# Substitutions in a minibinder against an ASCH domain-containing protein

The target is an ASCH domain-containing protein from Bacillota.

Target sequence: MKALNFYSTVYQANLLAAEKRCTIRLGDKRDKYREGDLVWVTYGNRFEPRQKLFTAVIDRVVVKPLGQLTAAELAAEDPNLKSPGELAGFLERIYDRPVSLDETVSAVFFSRVLE

Starting binder: QILRVKLDESKVEELLDTVFNKTKRGDIGFIKKRVKEVYKSVEKNGYTVEQVKEMFKEILEESPVKYSEKEIESLASLMLDIFVKEAKEAAARQ

Computed backbone of the complex, before any changes:
């Protein structure tokens, strides 16, 4: 089973409440996450054991340069994000590397499936 | 089979330099940093070779250099071969 893993404890609460329905990842993820796929939504540190929170279905994947993300797409990731530049800064901290507005990202939309 | 060993990070870094030639890829520093994180987790938790290979694929997917799906598979397999070789040598010294 493929997984969408999340690092932040803040997202854990939002994910369980079904308030977070999009994650924006570096790269073109269309081959990894395809519309209609079932995935596990998990929480845990990079390269550490991870906790399954729930099962989700992939609703759609939008691939575009980071700087072309719409306000709606940013808000779907995190309502507090005001610009692509803020997301770039956040991703730089997560991935510990430079992230430019020209970099390809994937906005992965998902819905919790009742189990 | 579970891999749980303490690896010689300097030897593995040298082999990664050979595989990821800095002048052609531009991401070897990123790769090495993430591989060190995998090593620390393997020593602490222990993982199957398949799990370690998936961790290497994740590193390549997150790299500032874009890799095709075919490149990710082949590079992750090569990284795994290096890792397994060094794990066997480390186990023999313990």
């Amino acid at each position: 089973m493929k997984a969408l893993n999340f690092y932040s404890t803040v997202y854990q609460a939002n994910l369980l409440a079904a308030e977070k329905r999009c994650t924006i990842r570096l790269g073109d993820k269309r081959d990894k996450y395809r519309e209609g796929d079932l995935v596990w939504v998990t929480y845990g540190n990079r390269f550490e054991p991870r906790q399954k929170l729930f099962t989700a279905v992939i609703d759609r994947v939008v691939v575009k340069p980071l700087g072309q993300l719409t306000a709606a797409e940013l808000a779907a990731e995190d309502p507090n994000l005001k610009s692509p530049g803020e997301l770039a800064g956040f991703l730089e901290r997560i991935y510990d590397r430079p992230v430019s507005l020209d970099e390809t990202v994937s906005a992965v939309f998902f819905s919790r499936v009742l189990e | 089979q579970i891999l749980r060993v303490k690896l010689d990070e300097s030897k593995v870094e040298e082999l990664l330099d050979t595989v990821f030639n800095k002048t052609k890829r531009g991401d070897i520093g990123f790769i090495k940093k993430r591989v060190k994180e995998v090593y620390k987790s393997v020593e602490k938790n222990g993982y199957t070779v398949e799990q370690v290979k998936e961790m290497f694929k994740e590193i390549l997917e997150e790299s500032p250099v874009k890799y095709s799906e075919k490149e990710i598979e082949s590079l992750a397999s090569l990284m795994l071969d290096i890792f397994v070789k060094e794990a066997k040598e480390a186990a023999a010294r313990q």

All structures and binding effects here are computed predictions, not laboratory measurements.

## Round 1: phenylalanine 30 to arginine

This substitution in helix 2 scores far below the starting design. Binder Phe30 lies against target Arg97, whereas the variant cannot be placed reliably. A likely reason is that an aromatic ring suits an arginine neighbour, while a second positive charge repels it.

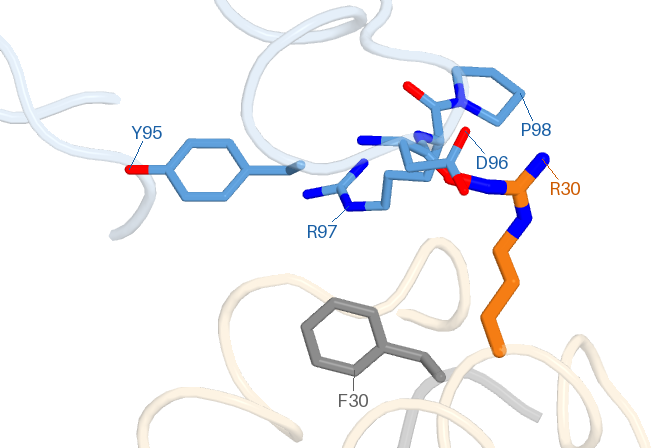
Phenylalanine 30 (gray) to arginine (orange), with target residues including Tyr95, Asp96 and Arg97 in blue. Dashes in these pictures mark polar contacts in a single prediction; the text counts only contacts that most of the models share.

## Round 2: glutamate 37 to glutamine

The predicted effect of this helix 2 substitution is neutral, so the starting design remains the incumbent. Both side chains rest against target Phe47, suggesting that this contact does not need the negative charge.

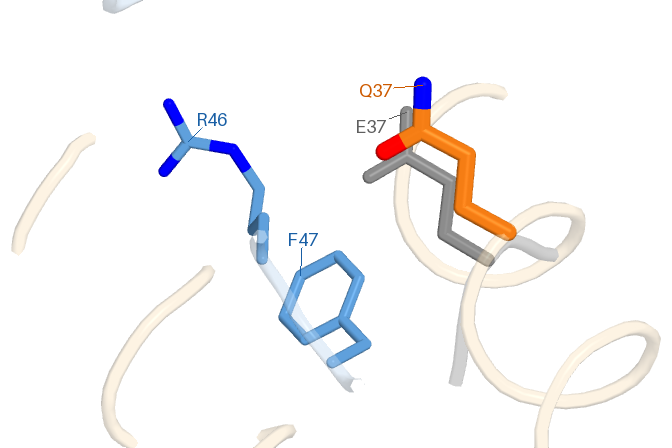
Glutamate 37 to glutamine, beside target Arg46 and Phe47.

## Round 3: glutamate 58 to aspartate

With aspartate at this helix 3 position, the design ranks far lower. Binder Glu58 forms a salt bridge with target Arg50, and the variant has no dependable binding geometry. Aspartate keeps the charge but is one methylene shorter, so reach may be the problem.

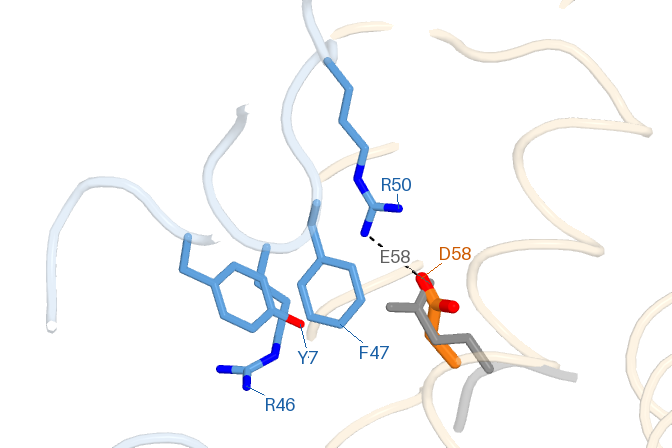
Glutamate 58 to aspartate, near target Arg46, Phe47 and Arg50.

## Round 4: aspartate 8 to serine, phenylalanine 30 to methionine

The pair is far inferior by the score, and its placement is uncertain. Binder Asp8 sits in a loop without steady target contact, which makes losing the Phe30 ring against target Arg97 the likelier cause, though neither substitution is tested alone.

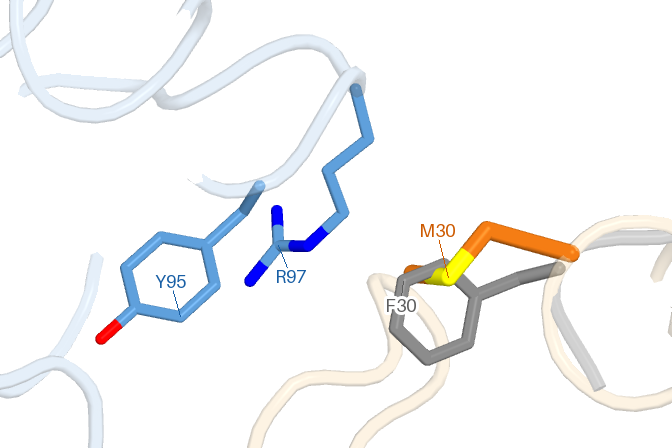
Phenylalanine 30 to methionine, with target Tyr95 and Arg97.

## Round 5: lysine 53 to tyrosine

This variant scores about level with the incumbent and is not kept. Position 53 is on helix 3, which meets the target, but neither lysine nor tyrosine makes a lasting contact from there.

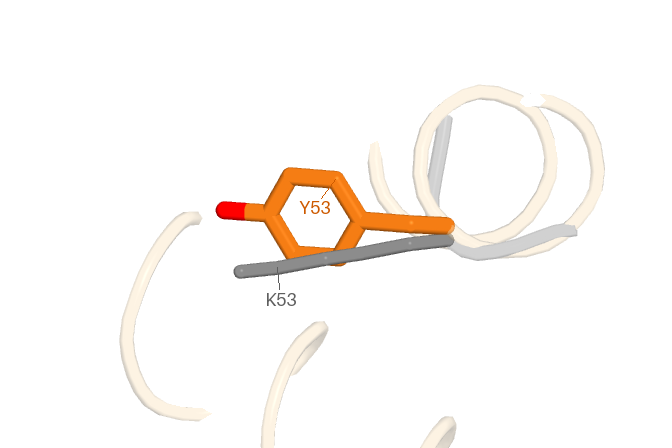
Lysine 53 to tyrosine, with no target residue close enough to draw.

## Round 6: arginine 34 to tyrosine, glutamate 61 to leucine

The predicted effect is strongly negative, and no convincing complex emerges. Binder Arg34, on helix 2, touches target Arg46 and Phe47 and hydrogen-bonds to the target's Tyr95 backbone. Binder Glu61, on helix 3, forms salt bridges with target Lys29 and Lys32, which leucine cannot do. Either substitution could be responsible.

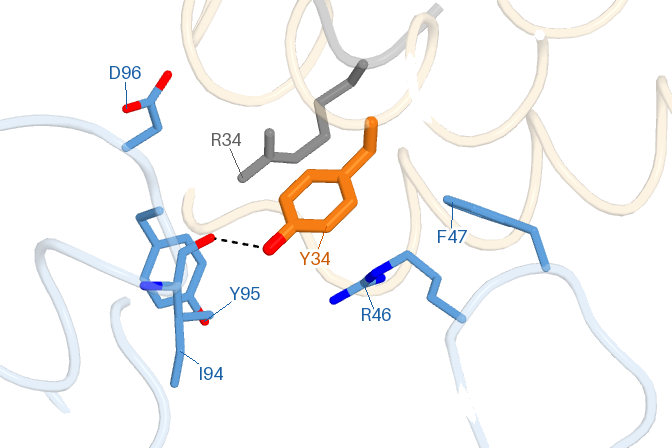
Arginine 34 to tyrosine, among target Arg46, Phe47 and Tyr95.

## Round 7: serine 41 to asparagine, proline 64 to aspartate

Together these rank far lower, leaving the binder's position unresolved. In helix 2, binder Ser41 touches target Phe47 and hydrogen-bonds to its backbone, while the binder's loop residue Pro64 leans on target Arg97. Asparagine may crowd the first site, or losing proline may loosen the loop.

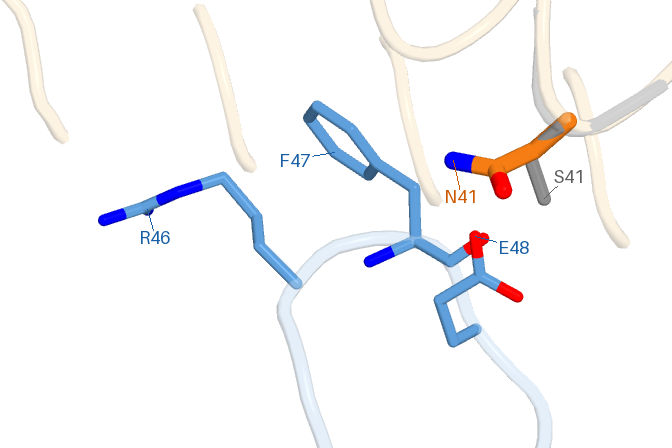
Serine 41 to asparagine, overlaid on the earlier design's pose, near target Arg46, Phe47 and Glu48.

## Round 8: asparagine 45 to tyrosine, tyrosine 47 to phenylalanine

This pair scores far above the starting design and becomes the incumbent. Beforehand, binder Asn45 in helix 2 hydrogen-bonds to target Glu48 and touches Pro49, while binder Tyr47, in the following loop, hydrogen-bonds to the backbone of target Phe47.

Afterwards those bonds are gone, and both new rings lie against target Glu48 and Pro49. Elsewhere, binder Ser63 gains a backbone hydrogen bond with target Arg97. Broader aromatic packing plausibly outweighs the lost polar contacts, but the credit belongs to the pair.

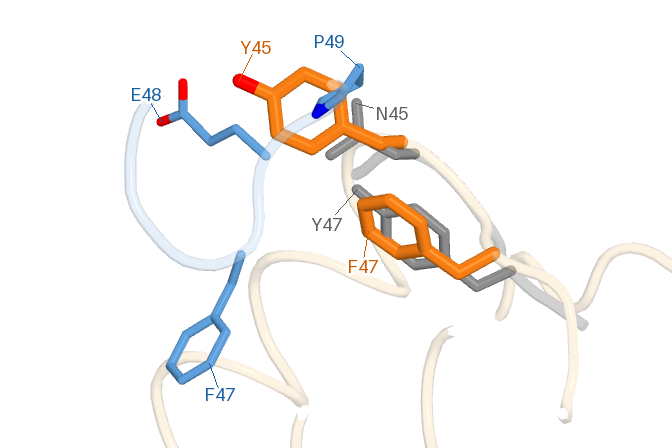
Asparagine 45 to tyrosine and tyrosine 47 to phenylalanine, beside target Phe47, Glu48 and Pro49.

## Round 9: glutamate 58 to tryptophan

By the score, tryptophan is inferior to the new incumbent's glutamate. Its ring contacts target Phe47 and Arg50, but the salt bridge with Arg50 disappears. Here, added packing apparently does not repay a lost charge pair.

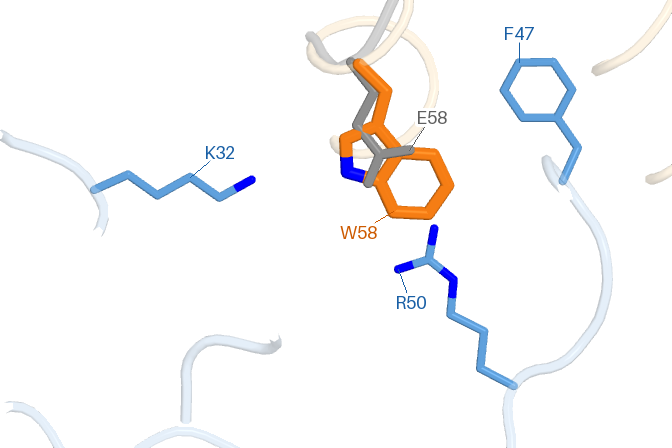
Glutamate 58 to tryptophan, with target Lys32, Phe47 and Arg50.

## Round 10: phenylalanine 47 to alanine

Trimming this loop residue has a negative predicted effect. Binder Phe47 covers target Glu48 and Pro49, whereas alanine keeps no steady contact, which suggests that the ring itself contributes.

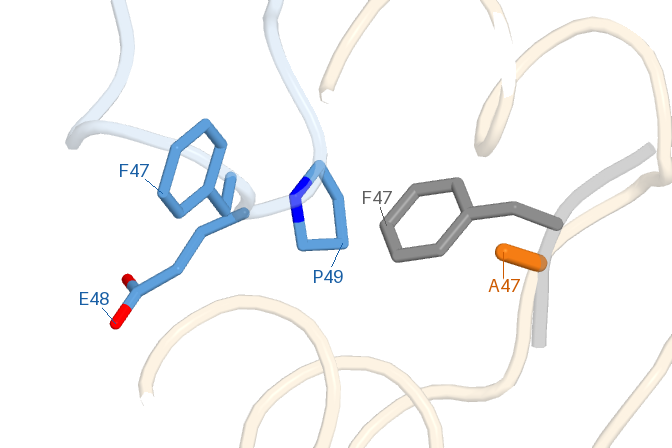
Binder phenylalanine 47 to alanine, near target Phe47, Glu48 and Pro49.

## Round 11: lysine 53 to tyrosine

Repeated on the current incumbent, this substitution ranks about the same and is set aside. Again, neither side chain engages the target consistently.

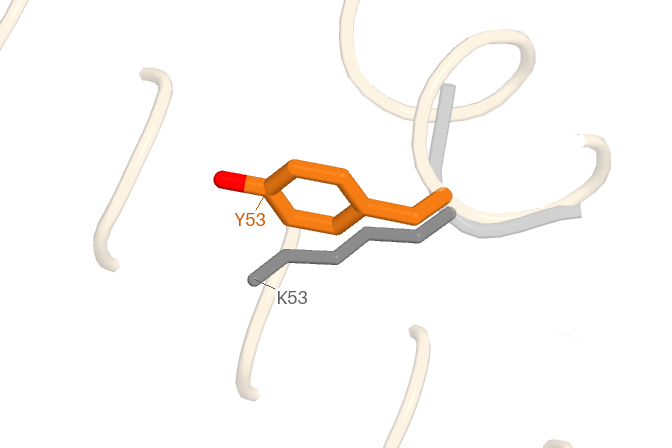
Lysine 53 to tyrosine, with no target residue in drawing range.

## Round 12: lysine 33 to tyrosine, tyrosine 45 to threonine

These helix 2 substitutions score far below the incumbent. Binder Lys33 has a salt bridge with target Asp96, which tyrosine merely grazes. At binder position 45, threonine still meets target Pro49 but loses Glu48. Both losses may matter, in unknown proportions.

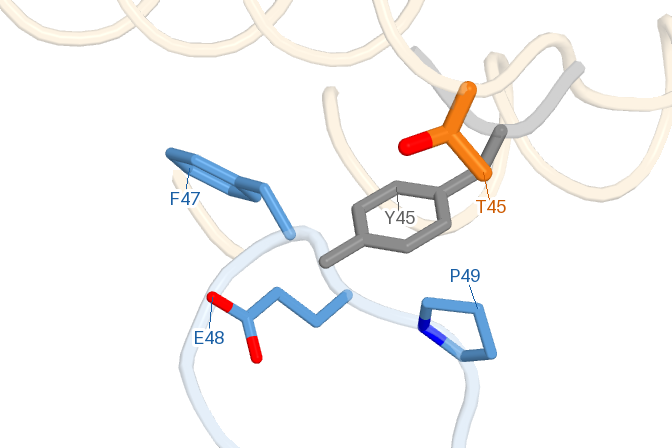
Tyrosine 45 to threonine, beside target Phe47, Glu48 and Pro49.

## Round 13: arginine 34 to isoleucine

Isoleucine ranks lower. It preserves packing with target Arg46 and Phe47 and removes a positive charge close to Arg46, but gives up the hydrogen bond to the target's Tyr95 backbone. That bond, or arginine's reach, seems worth more than relief from repulsion.

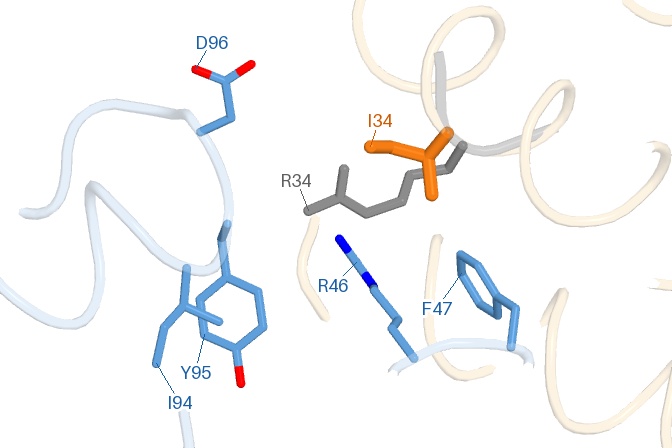
Arginine 34 to isoleucine, with target Arg46, Phe47 and Tyr95.

## Round 14: phenylalanine 47 to isoleucine, glutamate 62 to valine

The combined predicted effect is negative. Binder Ile47 loses the ring's contacts with target Glu48 and Pro49. On helix 3, binder Val62 retains contact with target Tyr95 and the backbone hydrogen bond with Arg97, and adds packing against target Leu26, but forfeits the salt bridge with Arg46. The new hydrophobic contact appears insufficient to offset these losses.

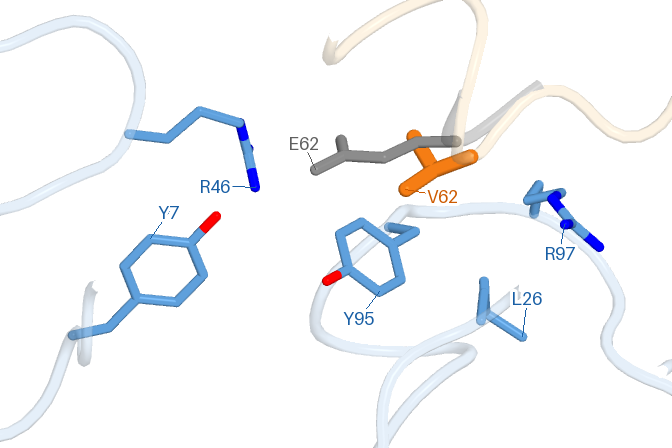
Glutamate 62 to valine, among target Leu26, Arg46, Tyr95 and Arg97.

## Round 15: phenylalanine 47 to valine, glutamate 58 to arginine

This variant is far inferior by the score and lacks a reliable docked arrangement. Valine removes the ring facing target Glu48 and Pro49, while arginine puts a like charge where glutamate pairs with target Arg50. Both probably hurt, given the earlier single substitutions at these positions.

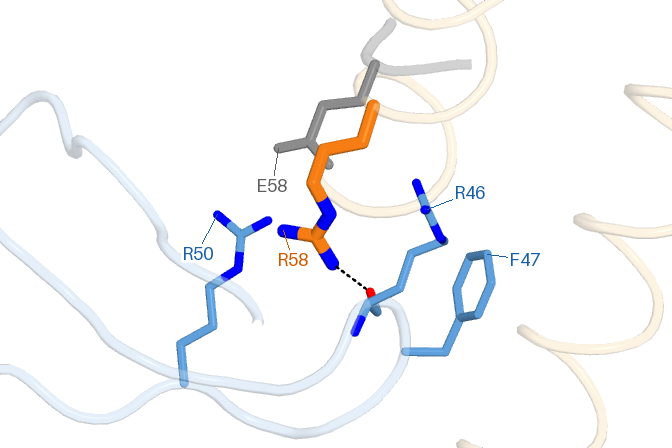
Glutamate 58 to arginine, near target Arg46, Phe47 and Arg50.

## Round 16: lysine 88 to glutamate

Reversing this charge on helix 4 has essentially no predicted effect, and the incumbent stays. Neither residue holds a contact with the target, which probably explains the tolerance.

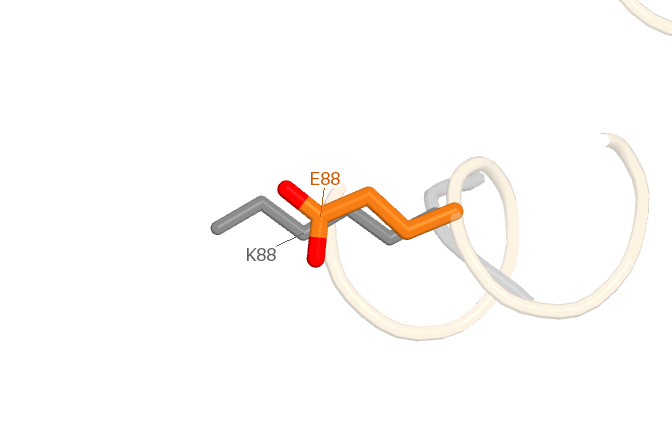
Lysine 88 to glutamate, with no target residue near enough to show.

## Round 17: methionine 55 to phenylalanine

This helix 3 substitution ranks higher and is carried forward. Both side chains sit against target Phe47, so the contacts alone do not explain the gain. A stiffer, aromatic side chain may fit that ring more closely than flexible methionine.

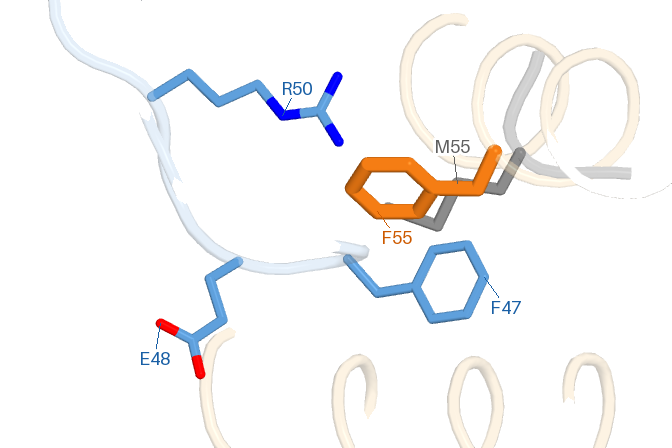
Methionine 55 to phenylalanine, beside target Phe47, Glu48 and Arg50.

## Round 18: phenylalanine 55 to valine, glutamate 61 to aspartate

The pair scores far below the incumbent, with no trustworthy placement on the target. Both side chains become shorter, so valine may fall short of target Phe47, and aspartate may struggle to keep the salt bridges with target Lys29 and Lys32. Their effects cannot be separated.

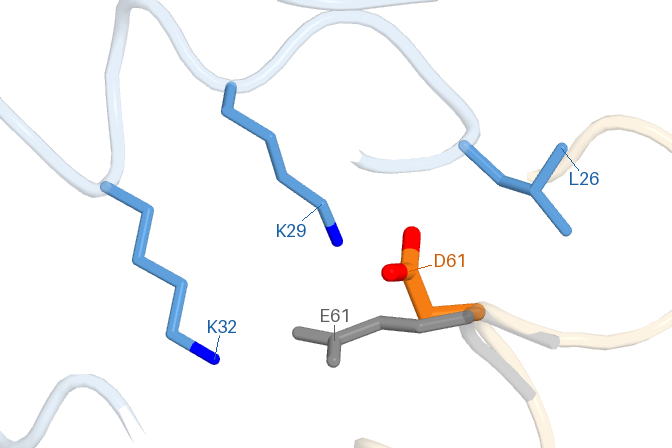
Glutamate 61 to aspartate, overlaid on the earlier design's pose, near target Leu26, Lys29 and Lys32.

## The best design and what this target wants

The best design comes from round 17 and carries asparagine 45 to tyrosine, tyrosine 47 to phenylalanine and methionine 55 to phenylalanine. It ranks far higher than the start, with a confidently predicted interface.

Final binder: QILRVKLDESKVEELLDTVFNKTKRGDIGFIKKRVKEVYKSVEKYGFTVEQVKEFFKEILEESPVKYSEKEIESLASLMLDIFVKEAKEAAARQ

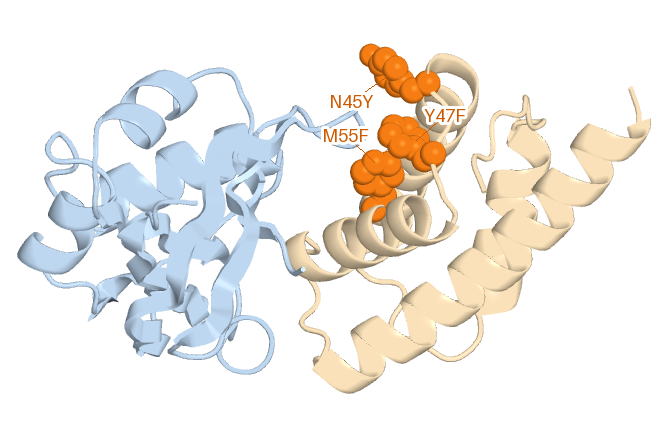
The final complex, with the target pale blue, the binder pale orange and side chains that differ from the start as orange spheres.

The predictions favor surrounding target Phe47 with binder Arg34, Glu37, Val38, Ser41, Ile59 and a phenylalanine at 55. They also favor tyrosine at binder position 45 together with phenylalanine at 47, covering target Glu48 and Pro49, and keeping binder Phe30 and Pro64 against target Arg97.

Around this packing, the favored design matches charges: binder Glu58 with target Arg50, Glu61 with target Lys29 and Lys32, Glu62 with target Arg46, and Lys33 with target Asp96. Only position 58 among these is tested alone, and it appears to need both glutamate's charge and its length.

The predictions argue against shortening those acids, placing arginine at binder position 30 or 58, shrinking the interface aromatics, or sacrificing the hydrogen bond from binder Arg34. Glutamine at 37, tyrosine at 53 and glutamate at 88 are tolerated, but bring no predicted gain.